The target is a bacterial AMMECR1 domain-containing protein.

Target sequence: MDSSAVKLARQSIDHFLNYGTQLPTPSNIPAELCGQAGVFVSLKKDGELRGCIGTFAPTRESIAAEIIANAISAGTEDPRFWPVTTDELPDLTVSVDILSAPERVESLAVLDPKRYGVIVKRGRRSGLLLPDLDGVDTVEEQISIAMNKAGIDPHEEIELYRFSVTRHT

Starting minibinder: MEERIFNFGEGLRVRMRGLRLSEEDIEELLRKLREKLEEIKRNGKVFIFLKSILESPDGDRYETVNYSFELRLDKETGIITVSPI

Predicted starting complex, target first:
Amino acid sequence: MDSSAVKLARQSIDHFLNYGTQLPTPSNIPAELCGQAGVFVSLKKDGELRGCIGTFAPTRESIAAEIIANAISAGTEDPRFWPVTTDELPDLTVSVDILSAPERVESLAVLDPKRYGVIVKRGRRSGLLLPDLDGVDTVEEQISIAMNKAGIDPHEEIELYRFSVTRHT
Amino acid sequence: MEERIFNFGEGLRVRMRGLRLSEEDIEELLRKLREKLEEIKRNGKVFIFLKSILESPDGDRYETVNYSFELRLDKETGIITVSPI
């Protein structure tokens, strides 16, 4: 049974693919979706990543609104993949990560790729890697991947942040 | 999703599924894998980073995509699976 967050993400993608418009935020949102936070929507198909887009911090009036927008982006605007089609919807596994407020860290010692995601920043370039991803086993791997996502070269100095997620499935 | 399999020599095959990669991107990925061949045989996985400039699906713009791939070798089958991260 899908969580409320996942049901909303699925509804958003389905609405966009059928009508070409963004699903309006429902009037009766569960309390857990009323706050503000960064949100990532992750889509898998046949156990493999199909799309994953999100926001590092809240950009909309509610988590519900964030989910609605980021689901569309994960399904149709992830440049690594072709847009999701209506025929694919029944085959997707959807998860929604609601992010804690990131906190700046000065040491790699307080990181853990299973417990914490990371954000790396250099000027206006930033990159994020979610916690507990298959294949990402070390802090060094986590940082390297986040830097690459940001287009930050390995030699560059960075600001480093950690965060936790509540993963809805 | 479309599956593509590339023979890599020495009983190894590289499998990609559903990825938006140009032929140039694929060639560069395979070239970087060859540079890391000893590492993947030893460790069972490598990360390969690849920068691409791609036309958006609707043709409106070009955008830079910084791919991060995990390539994982199944030593029993010789299949190297390419997974974006």

Every structure and binding outcome described here is computed, not measured.

What does Phe49Tyr + Glu63Arg, on the binder's third and fourth strands, do to the starting design?

Result: The pair is predicted to weaken binding sharply. Binder Phe49 originally rests against Ser144, Ile145 and Asn148 on a target helix, but the variant cannot be placed reliably. Tyrosine's hydroxyl may fit that patch poorly, though the charge reversal at position 63 could also be responsible.

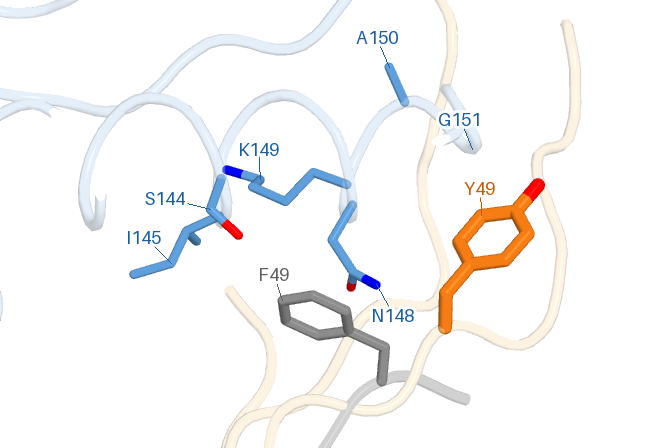
Phe49Tyr near target Ser144, Ile145 and Asn148, with the old side chain in gray, the new one in orange and target residues in blue. Each close-up shows one of several predicted models, with close polar atoms joined by dashes; some don't hold up in repeat predictions, and the text doesn't count them.

How does Met1Asp + Arg15Asn, at the binder's N-terminus and on its second strand, compare?

Result: This variant scores below the starting design. Binder Met1 lies against target Lys45 and Arg50, and binder Arg15 forms a salt bridge with target Glu48. Neither shorter replacement holds a lasting contact, so either loss could explain the drop.

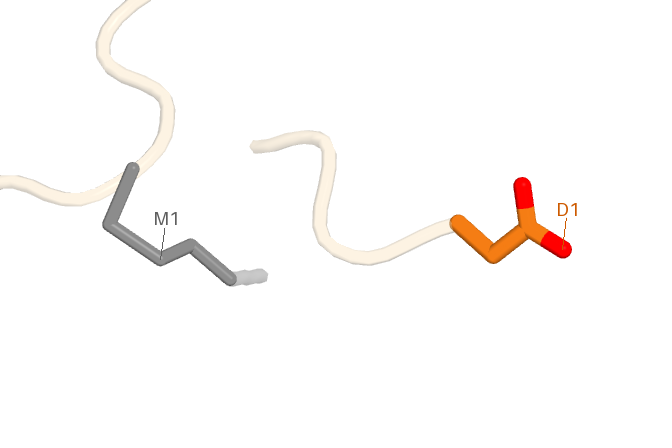
Met1Asp, with the old binder laid onto the new pose.

What happens with Lys45Thr + Glu63Phe in the binder?

Result: The calculation strongly disfavors it. Binder Lys45 hydrogen-bonds to the backbone of target Gly135 and forms salt bridges with Asp137 and Glu141. Short, neutral threonine keeps none of this. The binder shifts, and Phe63 meets target Ile53 and Ser73, whereas Glu63 only grazed Pro79. New contacts do not necessarily make a better interface.

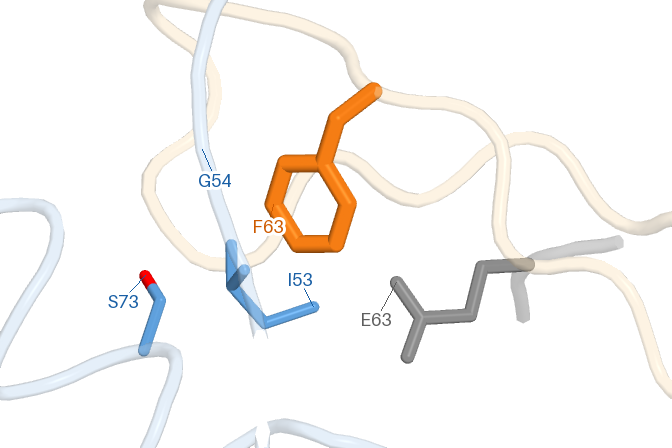
Glu63Phe near target Ile53, Gly54 and Ser73, with the old binder laid onto the new pose.

What about Gly18Ile + Pro84Val, in a binder loop and the fifth strand?

Result: This pair is predicted to strengthen binding and becomes the best design so far. Binder Pro84 touched target Phe81, while Val84 reaches Arg80 as well. Ile18 makes no persistent contact where glycine had brushed Phe81. Elsewhere, binder Tyr67 gains a hydrogen bond to the backbone of target Arg80, while binder Arg15 and Arg17 lose their salt bridges to target Glu48 and Asp46. A closer fit around the Arg80 loop may outweigh those losses, though neither substitution can be credited alone.

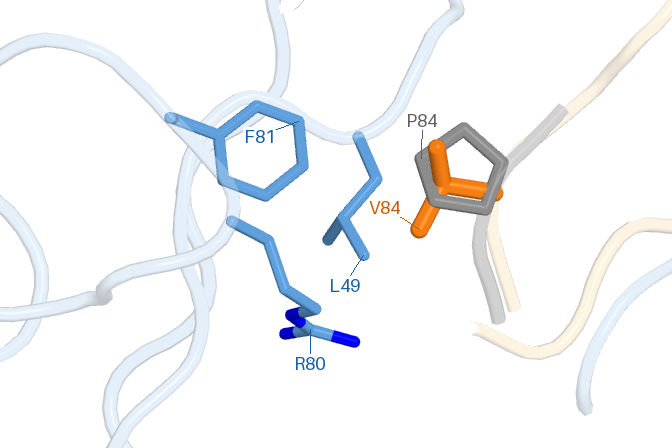
Pro84Val beside target Leu49, Arg80 and Phe81.

How does that design respond to Ser56Asp + Tyr67Phe?

Result: The variant is expected to be a much weaker binder. Phe67 still leans on target Arg80 but lacks the hydroxyl that bonded to its backbone. The hydrogen bond from this binder position's own backbone to target Asn148 also disappears. Loop position 56 has no stable contact in either form, which makes the tyrosine's loss the likelier cause.

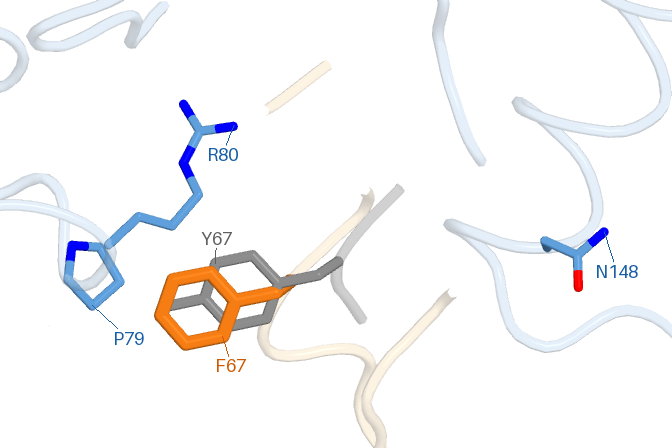
Tyr67Phe with target Pro79, Arg80 and Asn148.

What follows from Arg17Gly + Leu54Val, on the second and third strands?

Result: It scores far below the best design so far. Binder Arg17 had bonded to the backbone of target Leu49 and rested on Phe81, whereas glycine only skims Glu48. Val54 loses leucine's faint touch on target Pro79. The binder moves, and its Arg20 loses a hydrogen bond to the Pro79 backbone. Glycine can loosen a strand, but either substitution might drive the shift.

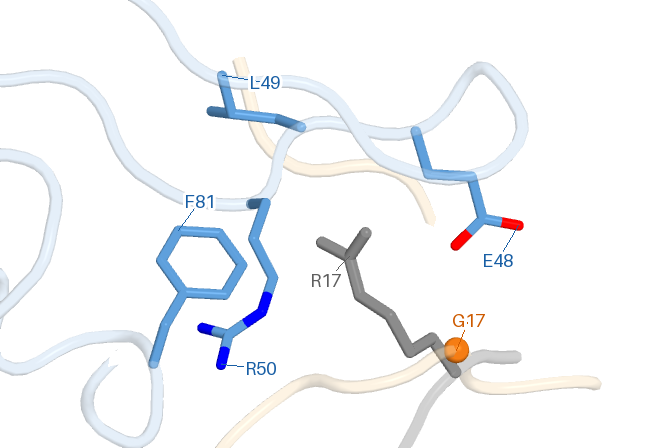
Arg17Gly near target Glu48, Leu49, Arg50 and Phe81.

Where does Asn66Asp + Val84Leu land?

Result: It is predicted to diminish binding greatly. Beforehand, binder Asn66 sits against target Asn148, and binder Val84 against target Arg80 and Phe81. No dependable arrangement emerges for the variant, so a poorly accommodated charge at 66 and excess bulk at 84 are only possibilities.

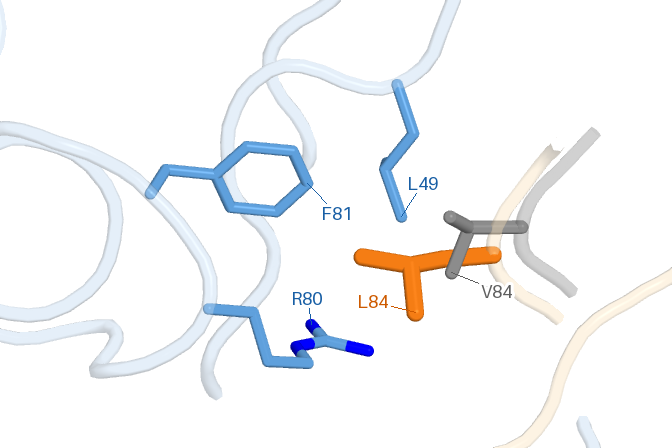
Val84Leu beside target Leu49, Arg80 and Phe81.

And what does Arg17Gly + Pro57Glu do?

Result: This combination is heavily disfavored by the calculation. Gly17 gives up arginine's contacts with target Leu49 and Phe81, while loop position 57 has no firm contact before or after. Binder Arg20 trades its hydrogen bond to target Pro79 for a backbone bond to Arg80, and binder Tyr67 loses its bond to Arg80. Removing proline and adding glycine may leave the binder too flexible.

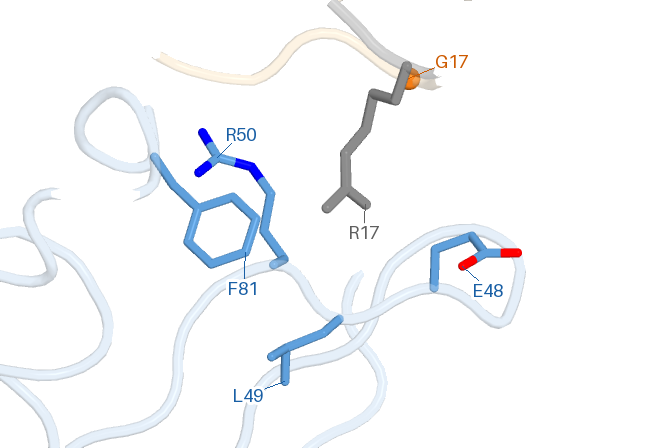
Arg17Gly with target residues Glu48, Leu49, Arg50 and Phe81.

How does Lys45Met + Phe49Lys, both on the binder's third strand, fare?

Result: A large loss of binding is predicted, and the variant has no trustworthy placement. Methionine cannot replace lysine's salt bridges to target Asp137 and Glu141, and lysine at 49 brings a charge to where a ring met target Ile145. Both are plausible mismatches.

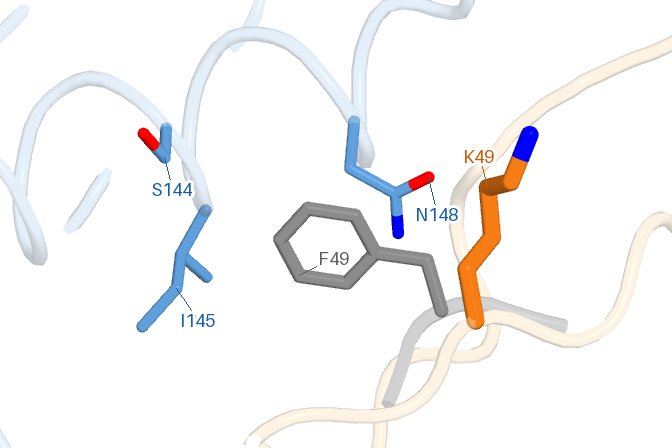
Phe49Lys near target Ser144, Ile145 and Asn148, with the variant laid onto the earlier design's pose.

What is the effect of Lys45Arg + Arg72Leu in the binder?

Result: The variant scores far below the best design so far. How it would sit on the target is unclear. Arginine keeps the charge that binder Lys45 offers target Asp137 and Glu141 but changes its shape. Leucine removes a positive charge that lay at the fringe of target Gly135 and Asp137. This acidic patch may prefer lysine's geometry, benefit from Arg72 nearby, or both.

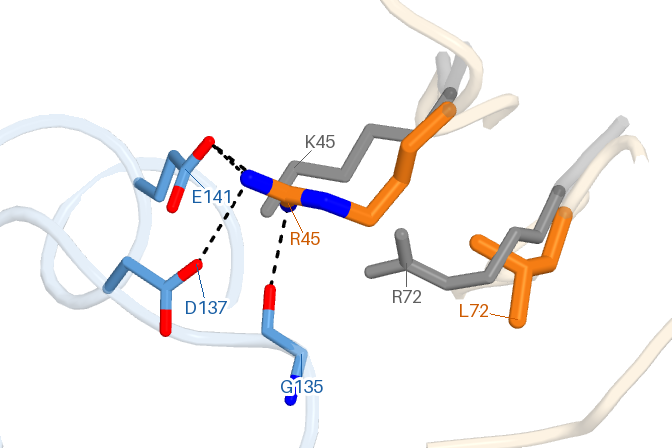
Lys45Arg + Arg72Leu around target Gly135, Asp137 and Glu141.

What comes of Arg20Leu + Phe49Thr?

Result: Binding is predicted to weaken severely, with no reliable model of the complex. Binder Arg20 had bonded to the backbone of target Pro79 and lain against Phe81 and Trp82. Leucine's side chain cannot make that bond, and threonine offers the target helix less surface than Phe49. Separate parts of the interface probably suffer together.

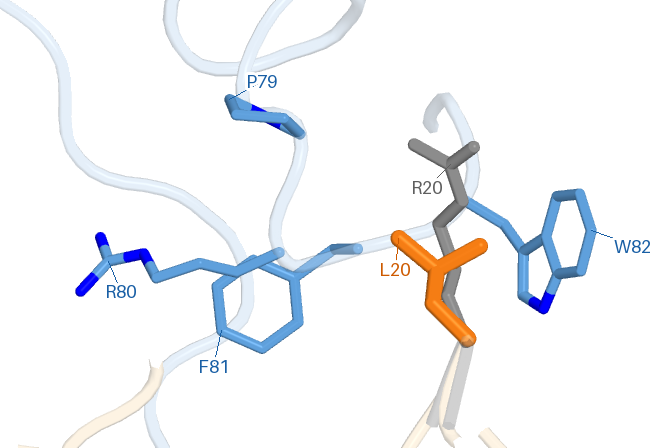
Arg20Leu by target Pro79, Arg80, Phe81 and Trp82, with the variant laid onto the earlier design's pose.

How does Arg4Ala + Ser52Ala, on the first and third strands, turn out?

Result: The calculation favors it, and both substitutions are carried forward. Neither position holds a lasting contact with the target before or after, so the contacts do not explain the gain.

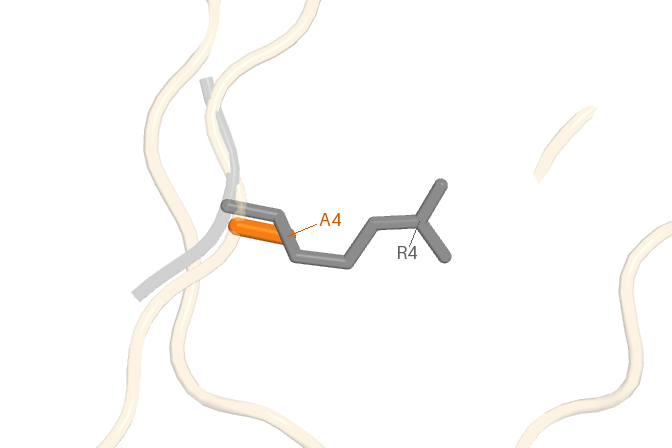
Arg4Ala, with no target residue close enough to be drawn.

What does Arg17Gly + Val82Ala do to this updated design?

Result: Predicted binding is essentially unchanged, and the pair is not kept. Here binder Arg17 bonds to the backbone of target Lys45 and lies against Glu48, which binder Val82 just brushes. Neither replacement keeps those contacts. Arg17 thus appears dispensable in this setting, and the earlier drops with Arg17Gly may reflect its partner substitutions or the different contacts arginine made then.

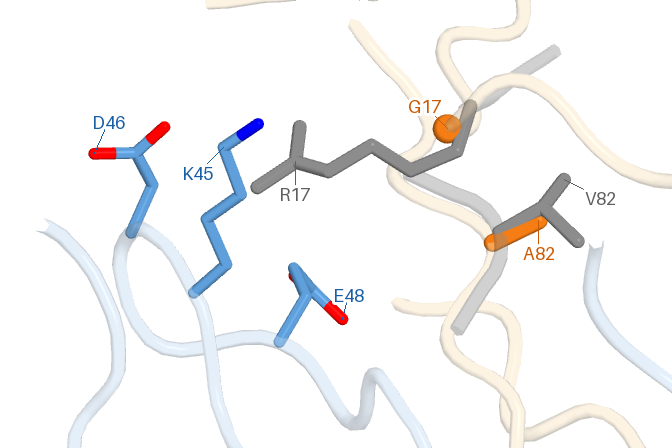
Arg17Gly + Val82Ala near target Lys45, Asp46 and Glu48.

What about Glu63Val + Glu70Leu, both on the fourth strand?

Result: The pair is predicted to boost binding and gives the new best design so far. Binder Leu70 settles against target Gly135, which glutamate hardly reached, while position 63 stays at the edge of target Pro79. Binder Ile18 now meets target Trp82, binder Phe47 reaches target Val136, and binder Asn66 bonds to the backbone of target Asn148. Removing a negative charge near an acidic loop may help, as may valine's preference for strands, but their shares cannot be separated.

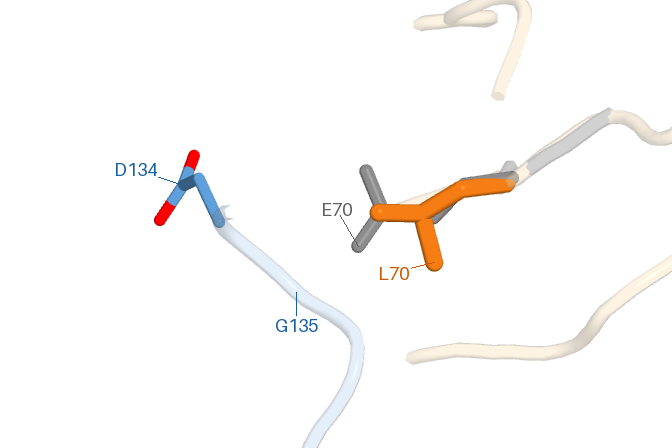
Glu70Leu beside target Asp134 and Gly135.

How does the binder now take Lys45Ser + Phe49Ala?

Result: It is expected to be a weaker binder. Ser45 loses lysine's links to target Gly135, Asp137 and Glu141. Ala49 retains only a glancing contact with target Asn148, where phenylalanine also covered Ser144 and Ile145. Both small side chains seem to lack the reach these sites call for.

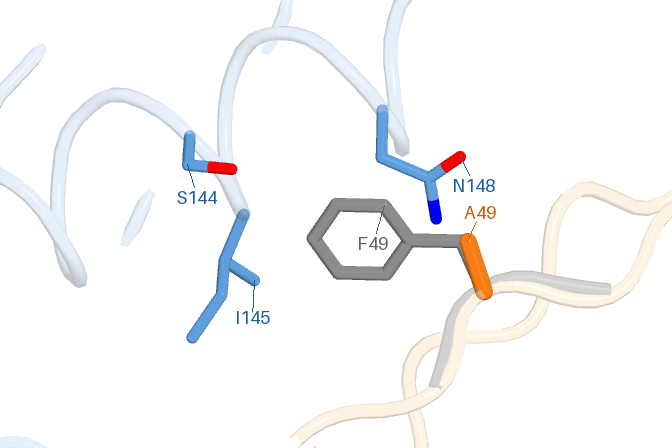
Phe49Ala with target Ser144, Ile145 and Asn148.

What does Met1Gln + Ile85Asp, at the binder's two ends, change?

Result: This variant scores below the best design so far. Gln1 merely grazes target Arg50, giving up methionine's contact with target Lys45 and a backbone bond to Asp46. Asp85 keeps its backbone bond to target Arg80 and its contact with Ile145 but loses Val136. A carboxylate probably suits that nonpolar spot less than isoleucine, although either end could contribute.

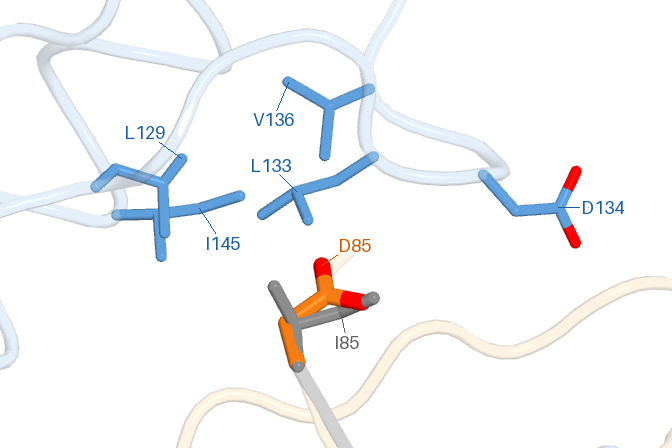
Ile85Asp among target Leu129, Leu133, Asp134, Val136 and Ile145.

The best design overall carries Arg4Ala + Gly18Ile + Ser52Ala + Glu63Val + Glu70Leu + Pro84Val. It scores far above the start, and its interface is predicted with confidence.

Final sequence: MEEAIFNFGEGLRVRMRILRLSEEDIEELLRKLREKLEEIKRNGKVFIFLKAILESPDGDRYVTVNYSFLLRLDKETGIITVSVI

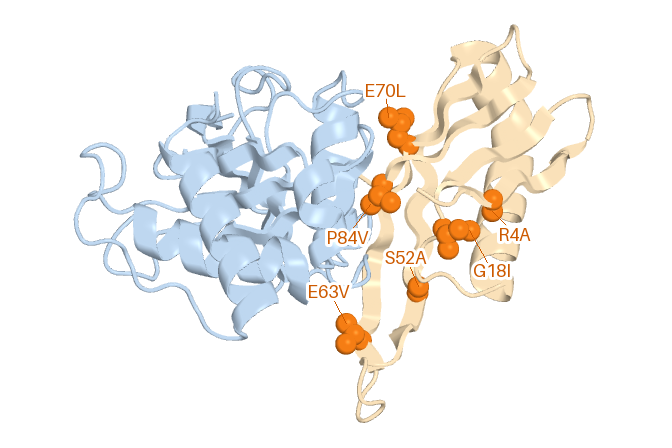
The whole final complex, with the target in pale blue, the binder in pale orange and side chains that differ from the start as orange spheres.

The predictions favor a binder that engages three regions of this target, though paired substitutions make each single-position preference an inference. At the acidic patch, they favor binder Lys45 reaching target Asp137 and Glu141, binder Arg72 pairing with target Asp134, and a nonpolar Leu70 against target Gly135. Along the target helix bearing Ile145 and Asn148, they favor the rings of binder Phe47 and Phe49, hydrogen bonds from neutral Asn66 and Ser68, and a hydrophobic Ile85. At the target loop from Pro79 to Trp82, they favor binder Arg20 and Tyr67 bonding to the backbone, supported by nonpolar Ile18, Leu19, Val65 and Val84.

The calculation disfavors every variant tried that replaces binder Met1, Arg20, Lys45, Phe49 or Tyr67, even with a close chemical relative, as well as those placing aspartate at 66 or 85. It favors keeping those residues and trying modest nonpolar substitutions around them.